# Side-chain swaps in a nanobody against a DUF1858 domain-containing protein

The target was a DUF1858 domain-containing protein, possibly just one domain of it, and the binder was a 113-residue nanobody (VHH). Every structure and binding outcome here was predicted, with no measurement behind it.

Target sequence: MEKVTADSSIIETVQMHPEIVNIFMQYGLGCIGCMAANFETIGQGAAAHGIDVEALIADINDCIAEVEGNDKKEAK

Starting nanobody: DVQLQASGGGSVQAGGSLRLSCVASQNIFSFFYEGWYRQVPGSQRERVALIANDVTVYAGSVEGRFTISRDNAKNSIYLQMNNLKPEDSAVYYCRARAHSSYWGQGTQVTVSS

Residues are numbered sequentially along each chain, without an antibody numbering scheme.

The starting design sat against a mostly helical surface. In CDR1, Phe32 lay on target Ile23, Gln26, Tyr27 and Asp59, while Tyr33 reached target Asp62, Cys63 and Glu66. CDR2 covered target Pro18, Glu19 and Val67, and framework Tyr37 and Arg47 hydrogen-bonded around target Glu66. In CDR3, Arg95 formed a salt bridge with that glutamate, and Arg97 paired with target Asp59 and Asp62.

Each mutant was built on the running best and compared with it. Swaps always refer to nanobody residues.

## CDR2 beside target Glu19

Ala52→Phe was predicted to be deleterious. The alanine had touched only target Glu19, and the ring added Cys63 and Val67. However, binder Tyr33 lost its hydrogen bond to target Asp62, and binder Asn53 lost its hold on Pro18 and Glu19. Despite new contacts with target Asn22, the extra bulk seemed to cost more than it supplied.

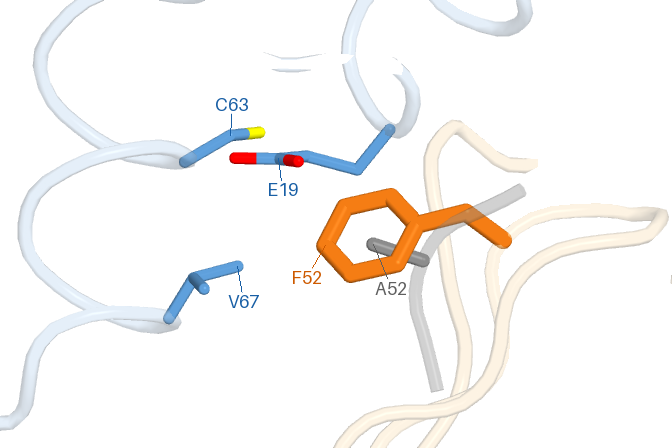
Ala52→Phe with target Glu19, Cys63 and Val67, the old side chain in gray, the new one in orange and the target's residues in blue. Only one of the repeated predictions is pictured each time, with dashes for its possible hydrogen bonds; the discussion ignores those that don't recur across predictions.

Ala52→Arg, combined with Arg97→Lys in CDR3, was expected to reduce affinity sharply. No reliable pose emerged. Arginine might seem a good partner for target Glu19, but it may have been too large here, as phenylalanine appeared to be. Lysine may also have been a poor substitute for the broad guanidinium group that had spanned target Asp59 and Asp62.

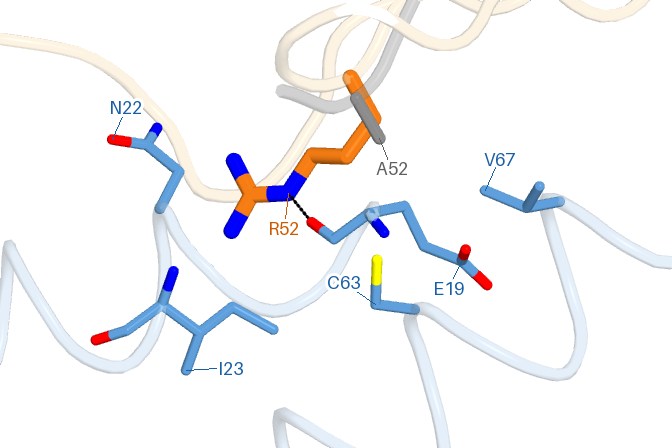
Ala52→Arg with target Glu19, Asn22, Ile23, Cys63 and Val67.

## The CDR1 aromatics and nearby CDR3

With Phe32→Thr and Arg95→Met, predicted affinity decreased. Of the target residues under the ring, threonine kept only Ile23, and uncharged methionine gave up the salt bridge to Glu66. Binder Arg97 also let go of target Asp59. Either the lost packing or the lost charge could have been responsible.

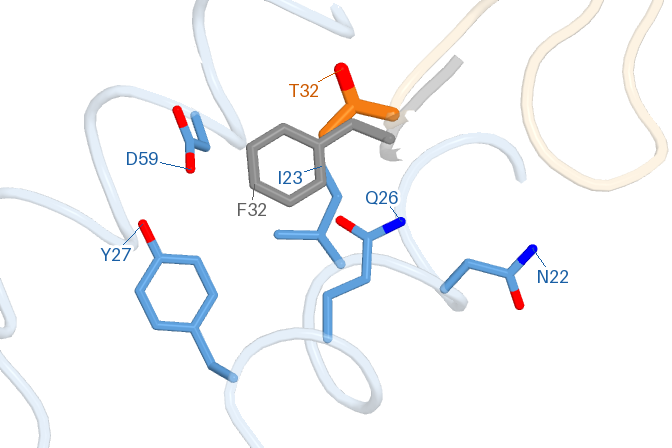
Phe32→Thr with target Asn22, Ile23, Gln26, Tyr27 and Asp59.

Phe31→Ile together with Tyr33→Ile was predicted to be strongly deleterious. The complex could not be modelled with confidence. Phe31 had bonded to target Asn22 through its backbone, whereas Tyr33 had hydrogen-bonded to Asp62 and rested on Cys63 and Glu66. Isoleucine has neither tyrosine's hydroxyl nor its flat face, making position 33 a plausible but unproven culprit.

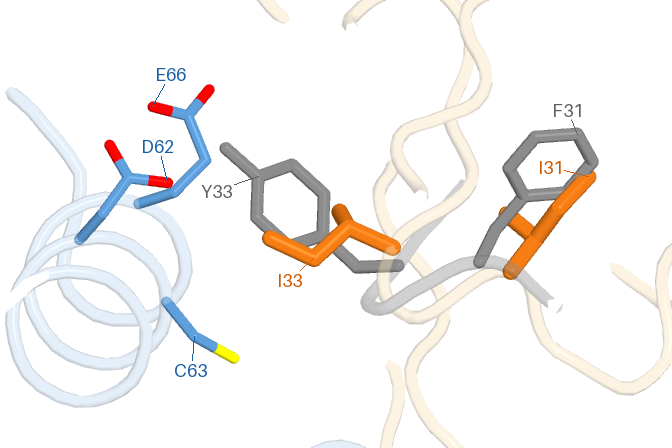
Tyr33→Ile and Phe31→Ile, laid onto the earlier design's pose, with target Asp62, Cys63 and Glu66.

Predicted affinity fell steeply for Phe31→His with His99→Val, in CDR3. This mutant also lacked a trustworthy pose. Histidine could in principle have kept the backbone bond to target Asn22, and His99 had only grazed target Tyr27 and Asp59, so the contacts did not explain the result. Phe31 may have helped shape CDR1, though it was never swapped alone.

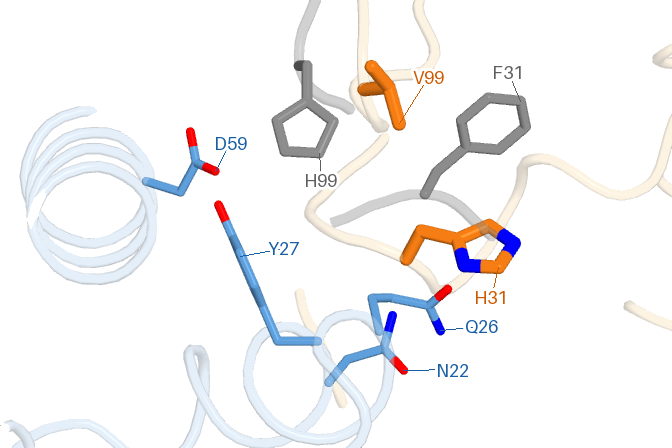
Phe31→His and His99→Val, laid onto the earlier design's pose, with target Asn22, Gln26, Tyr27 and Asp59.

## CDR2 near target Pro18, and the base of CDR3

Asn53→Asp in CDR2 with Ser100→Gly in CDR3 was expected to enhance affinity, and this mutant became the running best. Asn53 had hydrogen-bonded to the backbone of target Pro18 and touched Glu19 and Val21. Aspartate stayed against Glu19 but bonded to Asn22, whose amide can donate to a carboxylate. Binder Arg47 lost a salt bridge to target Asp71. Position 100 had no lasting target contact before or after, so any benefit from glycine was probably through loop shape. Neither swap could be credited separately.

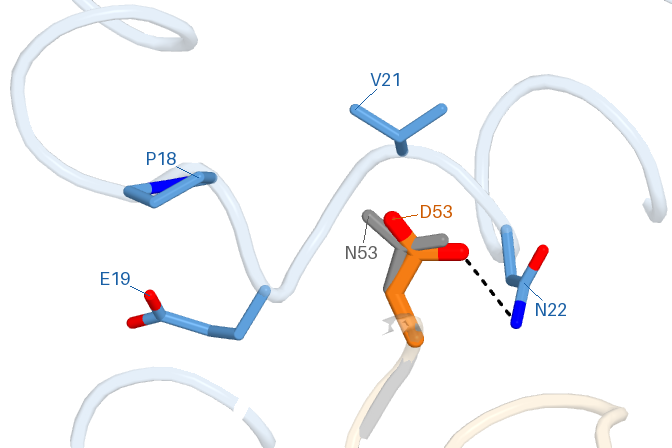
Asn53→Asp with target Pro18, Glu19, Val21 and Asn22.

Arg95→Gly on its own lowered predicted affinity. The salt bridge to target Glu66 vanished and no other contact changed. Along with the earlier methionine mutant, this suggested that a positive charge here was useful, although glycine may also have loosened the loop.

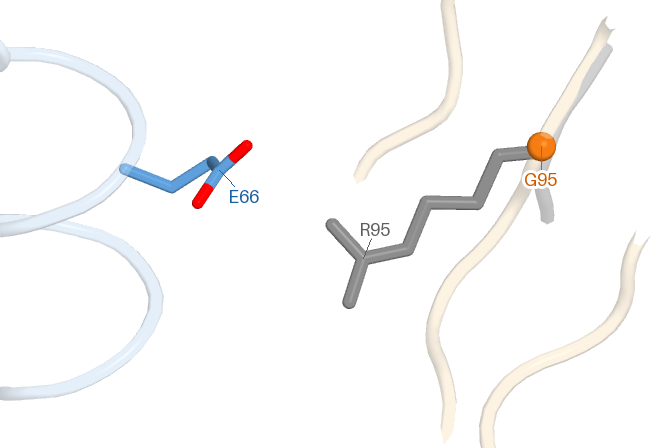
Arg95→Gly with target Glu66.

Val55→Ile, in CDR2, was predicted to be deleterious. Isoleucine covered target Pro18 and Glu19 just as valine had, but binder Leu50 came away from target Val67. The added carbon apparently gained nothing and may have nudged CDR2 out of place.

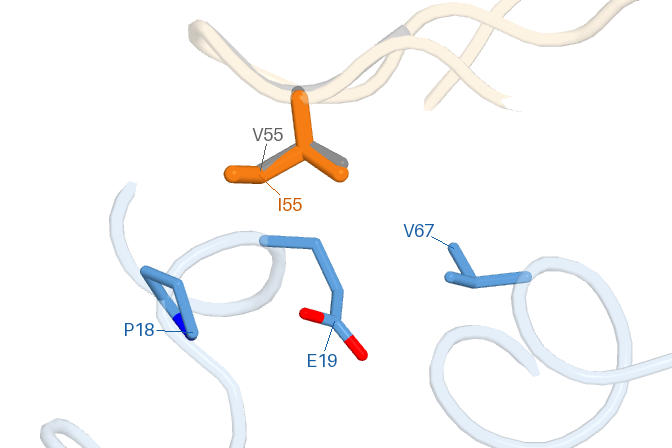
Val55→Ile with target Pro18, Glu19 and Val67.

## Position 99 in CDR3

His99→Phe was predicted to be beneficial and was carried forward. Histidine had made no persistent contact in the running best, while phenylalanine settled against target Gln26 and Tyr27 without disturbing other contacts. A larger, less polar ring probably suited the flat amide and aromatic surfaces of these residues.

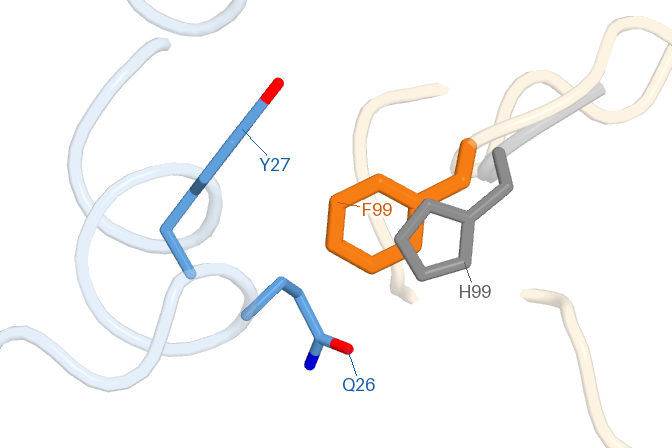
His99→Phe with target Gln26 and Tyr27.

Tyr58→Arg in CDR2 plus Phe99→Lys brought a large drop in predicted affinity. Tyr58 had not engaged the target, and arginine merely brushed target Asp71. Lysine kept target Tyr27 but lost Gln26, and binder Phe31, Tyr33 and Leu50 each shed contact. Adding positive charge near an acidic target was evidently not enough, though the swaps' separate effects remained unknown.

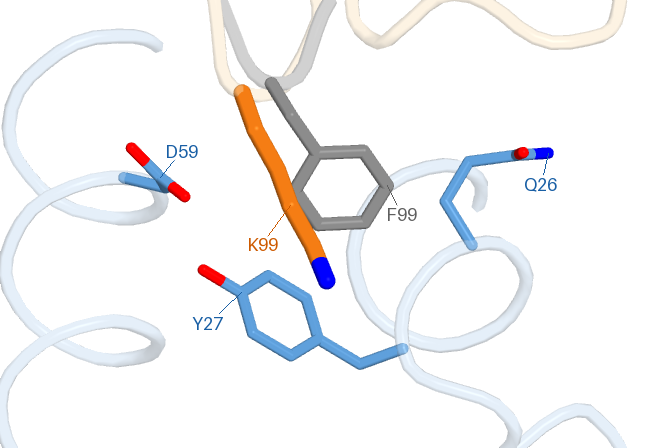
Phe99→Lys with target Gln26, Tyr27 and Asp59.

## Positions 53 and 59 in CDR2

Predicted affinity increased with Asp53→Asn and Ala59→Gly, making this mutant the running best. The restored asparagine regained its hydrogen bond to the backbone of target Pro18 and still touched Glu19 and Asn22, while binder Phe31 lost its backbone bond to Asn22. Binder position 59 stayed clear of the target. Removing a negative charge beside Glu19 may have helped, but each direction of the swap at 53 had now accompanied a gain, each time alongside a new glycine. The preference between asparagine and aspartate therefore stayed unresolved.

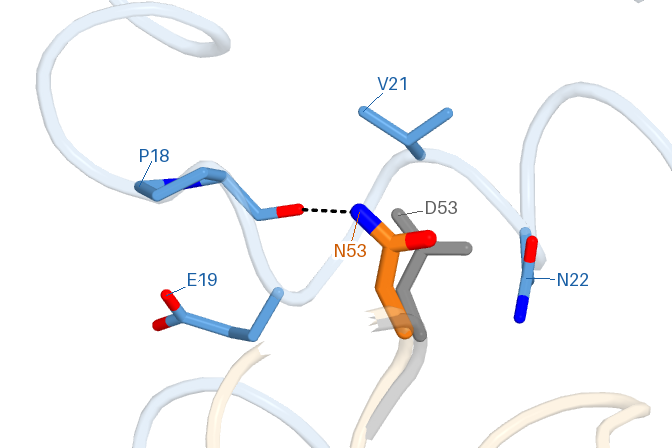
Asp53→Asn with target Pro18, Glu19, Val21 and Asn22.

## CDR3 and CDR1 around the target's acidic patch

Arg95→His with Arg97→Thr was expected to reduce affinity greatly. No dependable binding pose was found. The arginines had paired with target Glu66, Asp59 and Asp62. Threonine is short and neutral, and histidine is usually uncharged, so this patch was probably left without compensating charge.

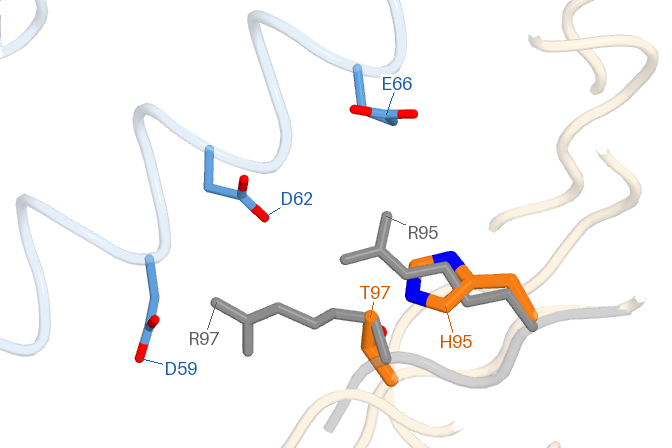
Arg97→Thr and Arg95→His, laid onto the earlier design's pose, with target Asp59, Asp62 and Glu66.

Phe32→Asn, made alone, was predicted to be highly deleterious. The ring had spread over target Ile23, Gln26 and Asp59, but asparagine reached only Ile23, as threonine had earlier. This isolated position 32 and suggested that a small polar side chain could not replace its broad nonpolar surface.

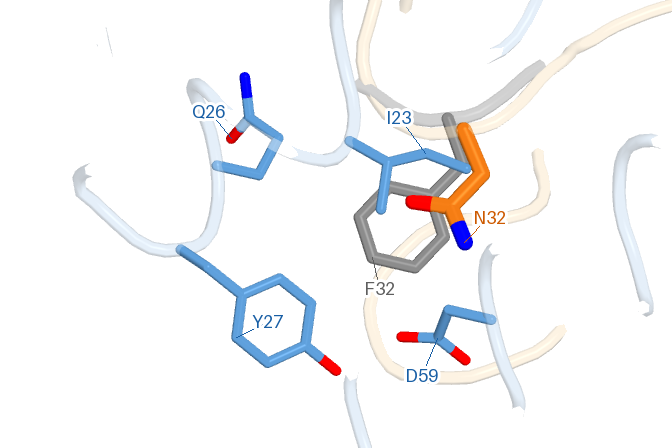
Phe32→Asn with target Ile23, Gln26, Tyr27 and Asp59.

For Arg97→Ala with Phe99→Trp, predicted affinity decreased markedly. The mutant could not be placed reliably on the target. Alanine could not bridge target Asp59 and Asp62, and tryptophan may have been too bulky for the site on Gln26 and Tyr27. Every replacement of Arg97 had left the pose uncertain, which pointed to its importance, but each had come with another swap.

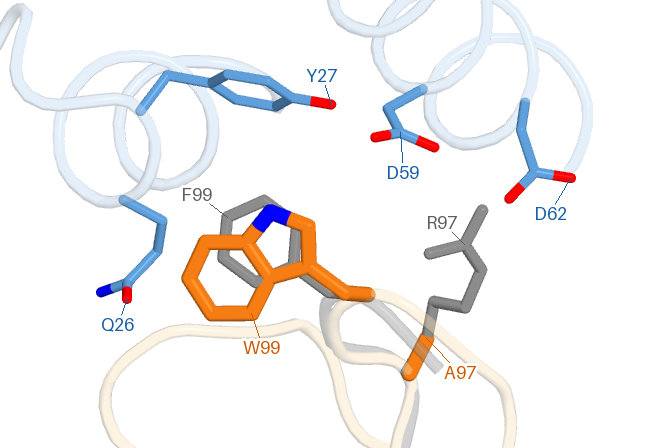
Phe99→Trp and Arg97→Ala, laid onto the earlier design's pose, with target Gln26, Tyr27, Asp59 and Asp62.

## The edges of the interface

Val55→Leu and Phe99→Asn together were expected to cut affinity severely. Leucine kept target Glu19 but lost Pro18, and asparagine no longer held Gln26 or Tyr27. Binder Ser30 also lost a backbone bond to target Asn22. Packing thinned on both sides, consistent with a preference for compact valine at 55 and a nonpolar ring at 99.

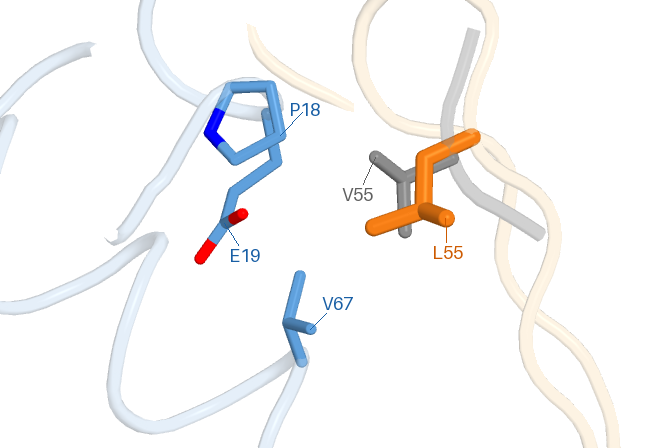
Val55→Leu with target Pro18, Glu19 and Val67.

Glu34→Met in CDR1 with Asn53→Ala was predicted to be deleterious. Neither residue at position 34 made lasting contact with the target. Alanine kept target Glu19 but lost Asn22 and the hydrogen bond to Pro18, while CDR1 rearranged its contacts with Asn22 and Gln26. Losing the polar group at 53 was a likely cause, although an indirect effect from 34 could not be excluded.

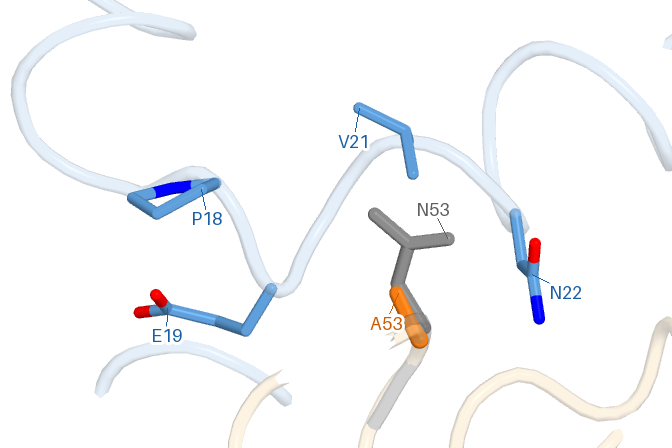
Asn53→Ala with target Pro18, Glu19, Val21 and Asn22.

## What the target favors

The best design overall was the one produced by Asp53→Asn and Ala59→Gly. It differed from the start by Ala59→Gly, His99→Phe and Ser100→Gly, had a confidently modelled interface, and was predicted to bind far better.

Final nanobody: DVQLQASGGGSVQAGGSLRLSCVASQNIFSFFYEGWYRQVPGSQRERVALIANDVTVYGGSVEGRFTISRDNAKNSIYLQMNNLKPEDSAVYYCRARAFGSYWGQGTQVTVSS

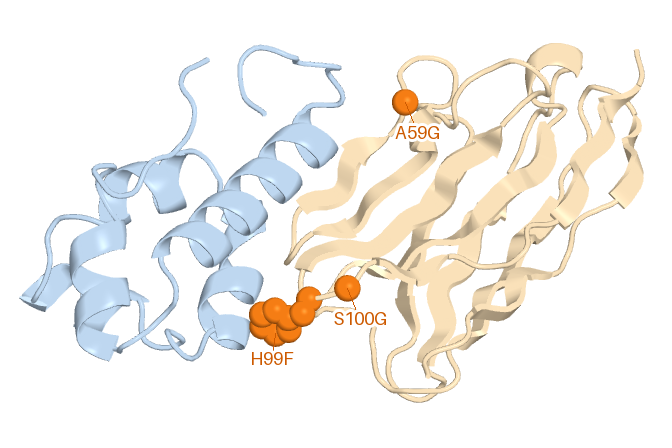
The whole final complex, with the target in pale blue, the binder in pale orange and the side chains that differ from the start as orange spheres.

The predictions favored arginines at binder positions 95 and 97, facing target Glu66, Asp59 and Asp62. They also favored phenylalanines at 32 and 99, covering target Ile23, Gln26 and Tyr27. Single swaps supported positions 32, 95 and 99, while the case for Arg97, Phe31 and Tyr33 rested on paired swaps. Binder Tyr37, Arg47, Leu50 and Val57 held target Glu66 and Val67 but were never varied.

Near target Pro18 and Glu19, the predictions preferred a close fit, with small alanine at 52, a hydrogen-bonding side chain at 53 and valine at 55. Glycines at binder 59 and 100 accompanied gains without being isolated. The changes to avoid were added bulk at 52 or 55, small polar replacements for the interface rings, and loss of the arginines facing the acidic patch.